Side-chain mutations in a minibinder against a HIT family protein

The starting design is a 78-residue helical minibinder, modelled against a HIT family protein.

Target sequence: MSNPTALNFGFPRTKVAETDLWVVLVRPKQPTFGSLVLICKEPARSLAELSVEAYADLQQAVQQIEAMLRAVVDHQKINYLALMMVDPDVHFHVIPRYEGVREHEGRVFRDAGWPAVPNLAETVELDMDAASRLADHLRKQWRGASA

Starting design: SKKDSKKERKTKKRLRKFLRKLAKDNPELKESAEIILKDIEEGYSSEDILEAIAFAVFRFPKEKKEFEELFPEELAAM

The predicted pose of the binder on its target:
């Protein structure tokens, strides 16, 4: 399984964490603060192709993701978008949703689509150093946030 | 970084050569290899590049074996 989707999103520099069957990356173009890409490790091109094991492991991944994002972002909602229009490997854009703004490292992150669908085209673009620092910051909360 | 050590620069040179061979020899790995080659030019560490290659070749037994044989010390240090 060559998974160019993860590489296109900056793996491994953007990596927050892995589970057995999923990789969690910072999305370098941030529609909202804390936006992630959650990528399946299986060689699947649609949700219907995922194994039962991948779905069971997804539950574990999203529990950890949501605890982590609660601690760092204080979101009101989370949207999971499975599009696969350009990048064919199964993945979700994980988009925290909130009213107002969030600030991080001197940058302001607005949810431009609130309260409607997320606007994936209006982003704060992080360079790889900034994306890597955000990944490190989030990683500190990965297991500790669930405690 | 401008401050890559001599050892790091030598490792990156060897990694670039391997990636070019992957891109040339295996059409299914060409896109991944080209992304990783671009990452080297953008200053990613050799450790990050090694991890990216390991991820890309995981399900390609021939290329995985070749990779592990060419970079045994580097992979052991990770």
């Amino acid at each position: 399984m060559s998974n160019p989707t993860a590489l296109n999103f900056g793996f491994p520099r953007t990596k927050v964490a892995e589970t057995d069957l999923w990789v969690v990356l910072v999305r370098p173009k941030q529609p909202t603060f804390g936006s992630l890409v959650l990528i399946c490790k299986e060689p699947a091109r649609s949700l219907a192709e995922l194994s039962v094991e991948a779905y069971a492991d997804l539950q574990q991944a999203v529990q950890q993701i949501e605890a982590m994002l609660r601690a760092v972002v204080d979101h009101q909602k989370i949207n999971y978008l499975a599009l696969m229009m350009v990048d064919p490997d199964v993945h979700f854009h994980v988009i925290p949703r909130y009213e107002g703004v969030r600030e991080h490292e001197g940058r302001v992150f607005r949810d431009a689509g609130w309260p409607a669908v997320p606007n994936l085209a209006e982003t704060v673009e992080l360079d790889m150093d900034a994306a890597s620092r955000l990944a490190d910051h989030l990683r500190k909360q990965w297991r500790g946030a669930s405690a | 970084s401008k401050k890559d050590s001599k050892k790091e620069r030598k490792t990156k040179k060897r990694l670039r050569k391997f990636l070019r061979k992957l891109a040339k020899d295996n059409p299914e790995l060409k896109e991944s290899a080209e992304i990783i080659l671009k990452d080297i030019e953008e200053g990613y560490s050799s450790e990050d590049i090694l991890e990216a290659i390991a991820f890309a070749v995981f399900r390609f037994p021939k290329e995985k074996k070749e990779f592990e044989e060419l970079f045994p010390e580097e992979l052991a240090a990770m």

The binder sits mainly against the target's N-terminal segment. From binder helix 2, Glu31, Ile35 and Ile36 cover target Pro4 and Leu7, and Ser32 hydrogen-bonds to target Ser2. From helix 3, Asp48, Glu51 and Phe55 lie along target Asn3, Ala6, Phe11 and Pro12, with Glu51 also forming a salt bridge to target Lys15. In the binder's loops, Tyr44 rests against target Arg13 and Met128, and Phe60 against target Met1 and Ser2.

All structures and effects described here are model predictions, and none has been checked by experiment. Each round mutates the reference, meaning the best design so far, and is compared with it.

In round 1, when A52R is applied to the binder, predicted binding goes down sharply. Ala52, in helix 3, grazes target Leu7, Phe11 and Pro12, whereas the arginine variant has no reliable pose. A long, charged side chain probably fits poorly against this nonpolar patch.

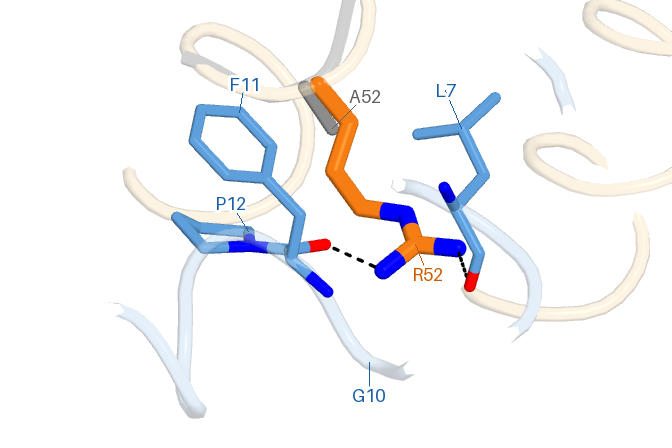
A52R beside target Leu7, Gly10, Phe11 and Pro12, with the old side chain gray, the new one orange and target residues blue. The close-ups each come from a single predicted structure, whose polar contacts are dashed; the description keeps to bonds found in a majority of the models.

In round 2, R59S produces looser predicted binding than the reference. Arg59, in the loop after helix 3, lightly touches target Met1, Lys41 and Pro43. Serine keeps no stable contact, presumably because it is too short to reach them.

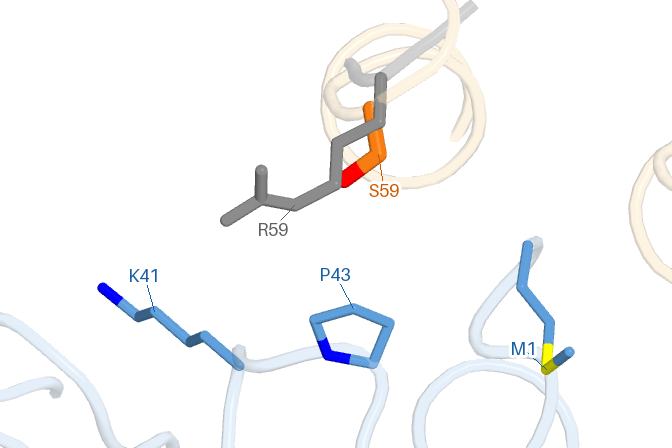
R59S with target Met1, Lys41 and Pro43.

In round 3, the predicted effect of I36F on binding is strongly negative. Ile36 sits against target Leu7, and with phenylalanine the complex cannot be placed with confidence. Both side chains are hydrophobic, so the larger, flat ring may simply be the wrong shape.

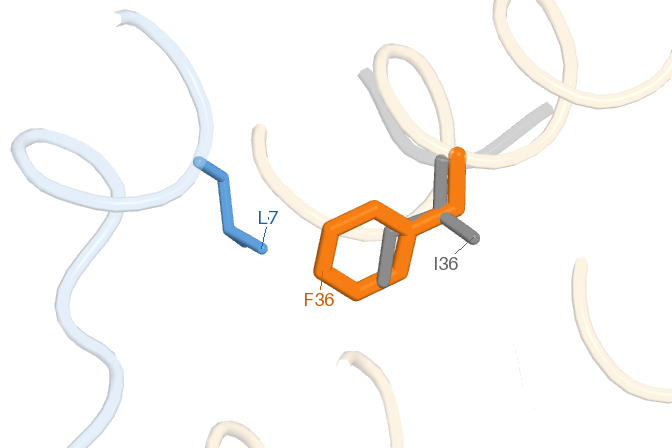
I36F near target Leu7, with the variant laid onto the earlier pose.

In round 4, the S32W+R59I variant is predicted to bind much less strongly than the reference. Bulky tryptophan replaces the hydroxyl that bonds to target Ser2, while isoleucine removes the reach and charge of Arg59. No dependable pose results, and either mutation could be responsible.

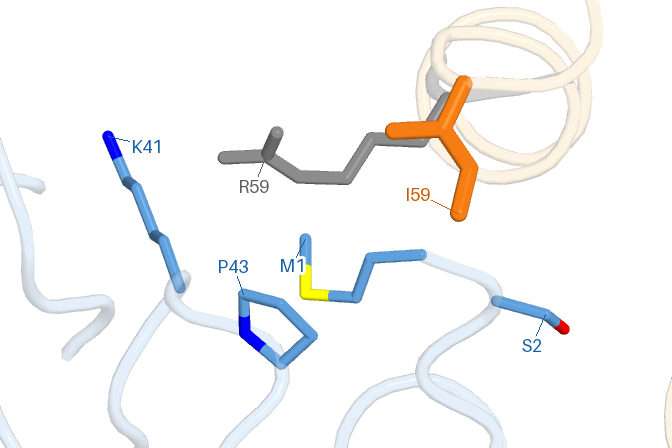
R59I near target Met1, Ser2, Lys41 and Pro43, with the variant laid onto the earlier pose.

In round 5, applying F60M lowers predicted binding. Phe60 covers target Met1 and Ser2, but methionine only brushes Met1. A flexible chain appears to offer the target's terminus less surface than the ring does.

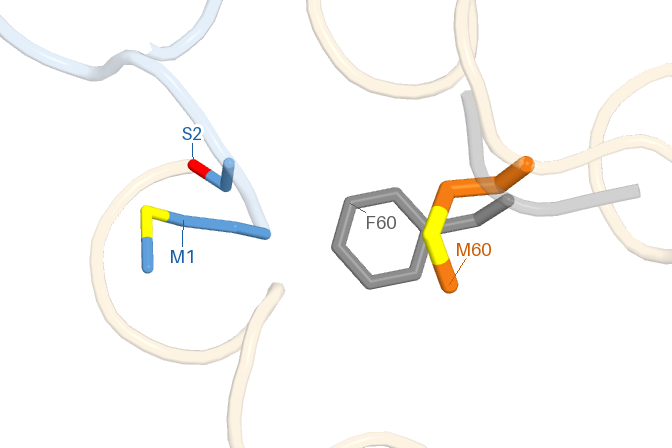
F60M with target Met1 and Ser2.

In round 6, A56H+R59E gives far looser predicted binding than the reference. Ala56, in helix 3, makes marginal contact with target Ser2 and Leu7, and the variant's placement is uncertain. Histidine may crowd that space, or the charge reversal at position 59 may be unfavorable; the pair does not separate these explanations.

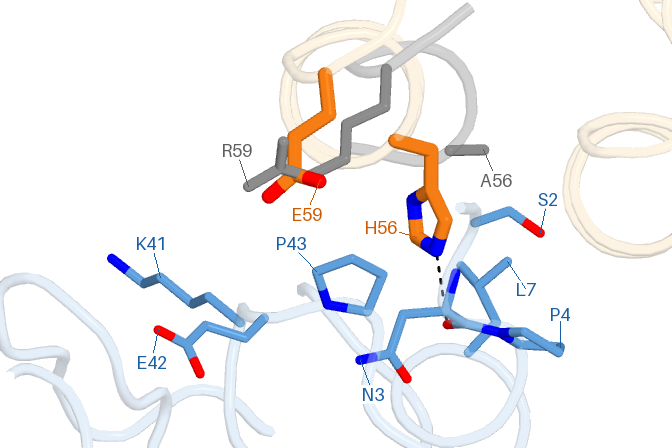
A56H+R59E with target Ser2, Asn3, Pro4, Leu7, Lys41, Glu42 and Pro43.

In round 7, the computed effect of D48W on binding is large and negative. Asp48 lies against target Pro12, and the tryptophan variant finds no well-defined pose. The indole may be too big here, and it also removes a negative charge near target Arg13.

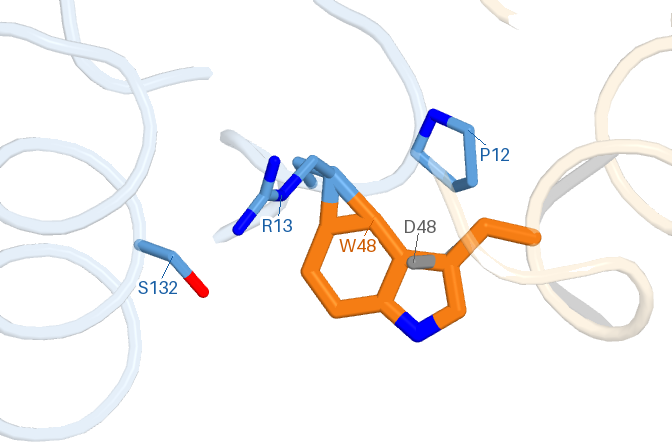
D48W with target Pro12, Arg13 and Ser132.

In round 8, the R59M variant seems, by prediction, to bind less strongly than the reference. The light contacts of Arg59 with target Met1, Lys41 and Pro43 give way to an uncertain pose. Methionine retains much of arginine's length, which suggests that the polar tip matters too.

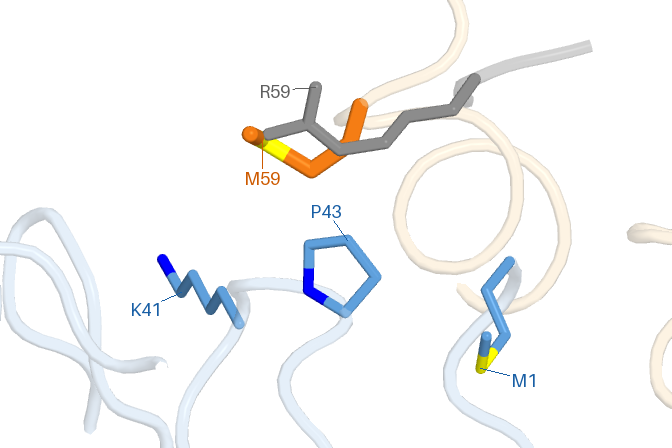
R59M with target Met1, Lys41 and Pro43.

In round 9, with E31D+A52V applied, predicted binding drops steeply. Aspartate shortens the side chain that lies on target Pro4, and valine adds a branch facing target Leu7, Phe11 and Pro12. The variant has no trustworthy pose, and lost packing cannot be distinguished from crowding as the cause.

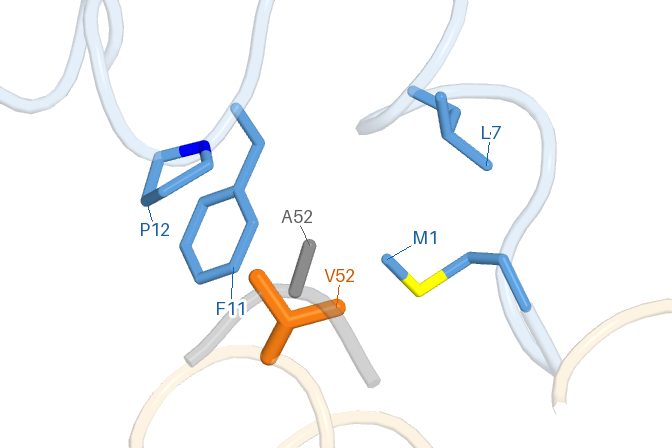
A52V with target Met1, Leu7, Phe11 and Pro12.

In round 10, F55W produces tighter predicted binding than the reference. Phe55 contacts target Asn3, Ala6 and Phe11. Tryptophan keeps these, extends to Leu7, Val23 and Lys41, and hydrogen-bonds to the backbone of Asn3. The larger ring appears to fill the site more completely while supplying an NH donor that phenylalanine lacks. Binder Arg59 also gains hydrogen bonds to the backbone of target Met1, Lys41 and Glu42. This variant becomes the reference.

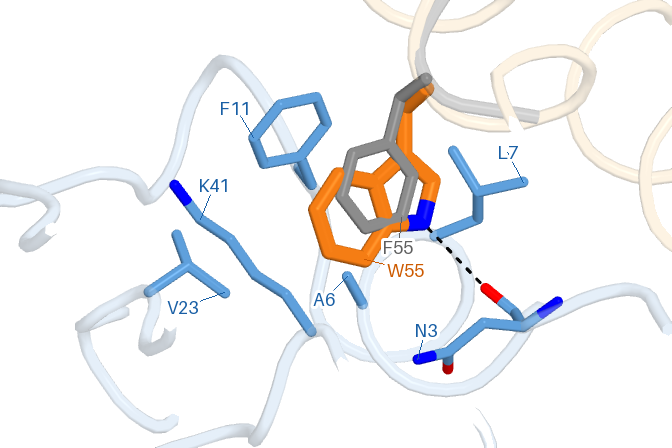
F55W with target Asn3, Ala6, Leu7, Phe11, Val23 and Lys41.

In round 11, the predicted effect of R59K on binding is negative. Arg59 now makes those backbone hydrogen bonds and rests on target Pro43, whereas lysine merely grazes Lys41. Since the charge is preserved, the likely difference is the guanidinium group, which can donate to several carbonyls at once.

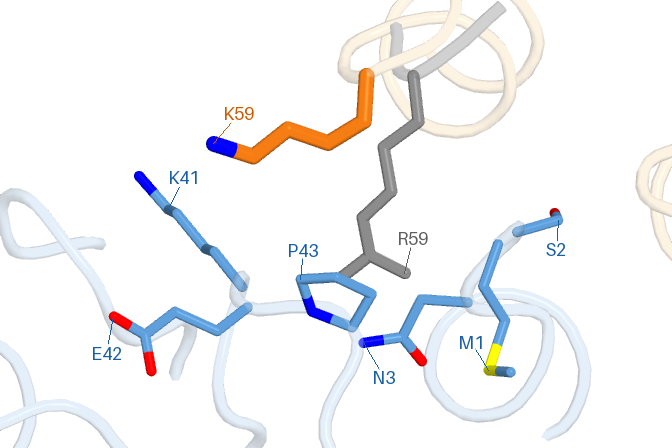
R59K with target Met1, Ser2, Asn3, Lys41, Glu42 and Pro43.

In round 12, the E51F variant is expected to bind far less strongly than the reference. Glu51 lies against target Phe11 and Pro12 and pairs with Lys15, although the like-charged target Glu18 is close. Phenylalanine leaves the pose unresolved, so losing the salt bridge or adding bulk probably outweighs any relief from repulsion.

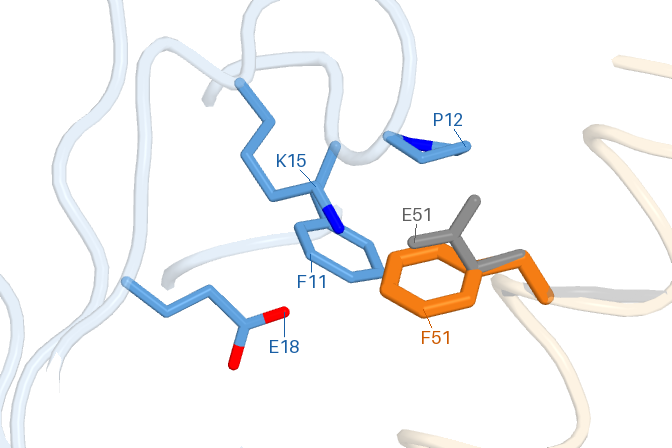
E51F near target Phe11, Pro12, Lys15 and Glu18, with the variant laid onto the earlier pose.

In round 13, when F60H is applied, predicted binding falls a long way. Phe60 covers target Met1 and Ser2, but histidine holds no lasting contact and the binder shifts. Binder Glu31 and Ile35 lose their packing on target Pro4 and Leu7, and the Ser32 hydrogen bond moves from target Ser2 to Asn3. Binder Asp39 and Glu42 gain salt bridges to target Arg13, which apparently do not compensate.

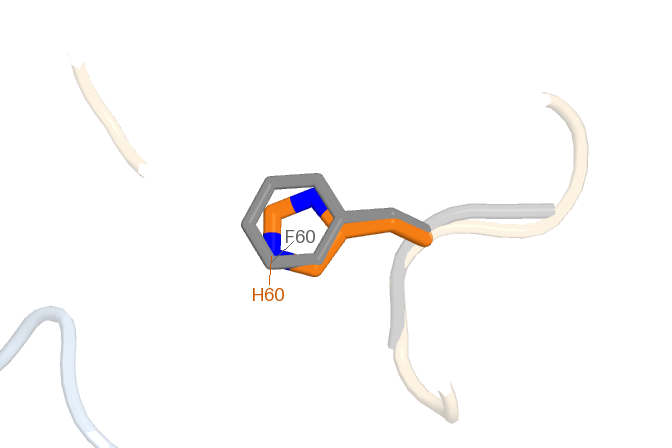
F60H with the old binder laid onto the new pose, where no target residue is close enough to draw.

In round 14, Y44E+A52K yields much looser predicted binding than the reference. Glutamate removes the ring that lies on target Arg13 and Met128, and lysine puts a long, charged chain against Leu7, Phe11 and Pro12. No reliable pose emerges. The result resembles that of A52R, but either mutation may contribute.

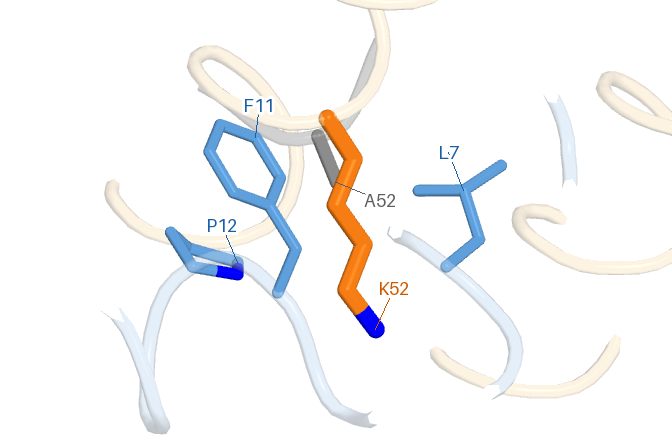
A52K with target Leu7, Phe11 and Pro12.

In round 15, the predicted effect of Y44W+F60H on binding is positive. Trp44 keeps the tyrosine's contacts with target Arg13 and Met128 and adds Gly10 and Phe11. His60 gives up the packing on target Ser2 but lies against Met1 and hydrogen-bonds to its backbone. Because F60H alone fares badly on the same reference, the broader Trp44 contact plausibly holds the binder where histidine can make this bond. Y44W is not examined alone, so whether His60 adds anything is unknown. Both mutations are carried forward.

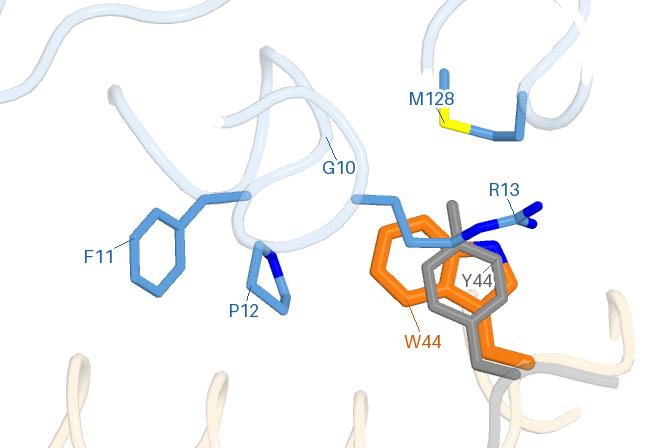
Y44W with target Gly10, Phe11, Pro12, Arg13 and Met128.

In round 16, the W44H+A52W variant is predicted to bind much less strongly than the reference. Histidine shrinks the ring covering target Gly10, Phe11, Arg13 and Met128, while tryptophan greatly enlarges position 52. The pose becomes uncertain, and lost packing, crowding or both could explain it.

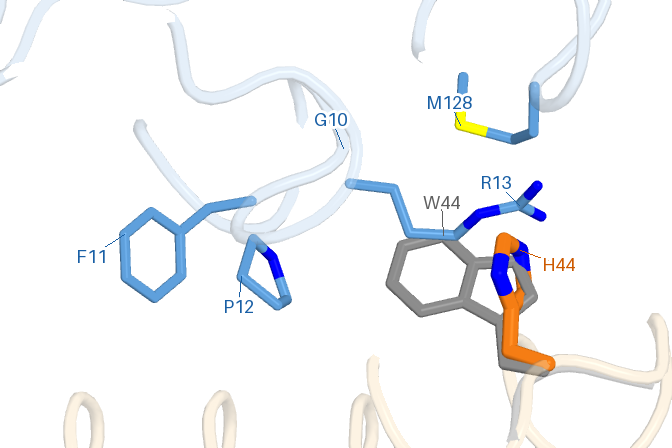
W44H near target Gly10, Phe11, Pro12, Arg13 and Met128, with the variant laid onto the earlier pose.

The best design overall is that of round 15, carrying Y44W+F55W+F60H. Its predicted binding is far better than that of the starting design, and its interface is modelled with confidence.

Final design: SKKDSKKERKTKKRLRKFLRKLAKDNPELKESAEIILKDIEEGWSSEDILEAIAWAVFRHPKEKKEFEELFPEELAAM

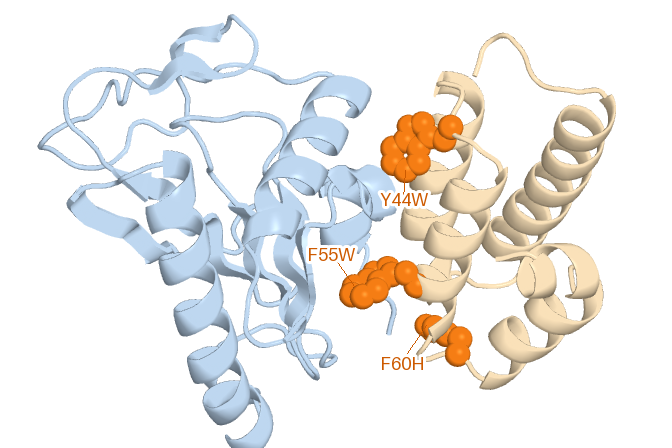
The final complex, with the target pale blue, the binder pale orange and the side chains that differ from the start as orange spheres.

For this target, the predictions favor tryptophan at two binder positions: 55, which spans target Ala6, Leu7, Phe11 and Val23 and bonds to the Asn3 backbone, and 44, which covers target Gly10, Phe11, Arg13 and Met128. Position 59 favors arginine, which bonds to the backbone of target Lys41 and Glu42; serine, methionine and lysine all do worse. Position 60 suits a ring against target Met1, with histidine succeeding only alongside Trp44.

Around these, the models retain binder Glu31 on target Pro4, Ile35 and Ile36 on Leu7, Asp48 on Pro12 and Arg13, and Glu51 paired with Lys15. Binder Ser32 bonds to target Ser2, and Glu28 adds hydrogen bonds to Met1 and Ser2. The predictions argue against large aromatics at binder positions 36, 48 and 51. They also favor keeping alanine at 52, where every larger residue tried accompanies a steep decline, although only arginine is examined alone.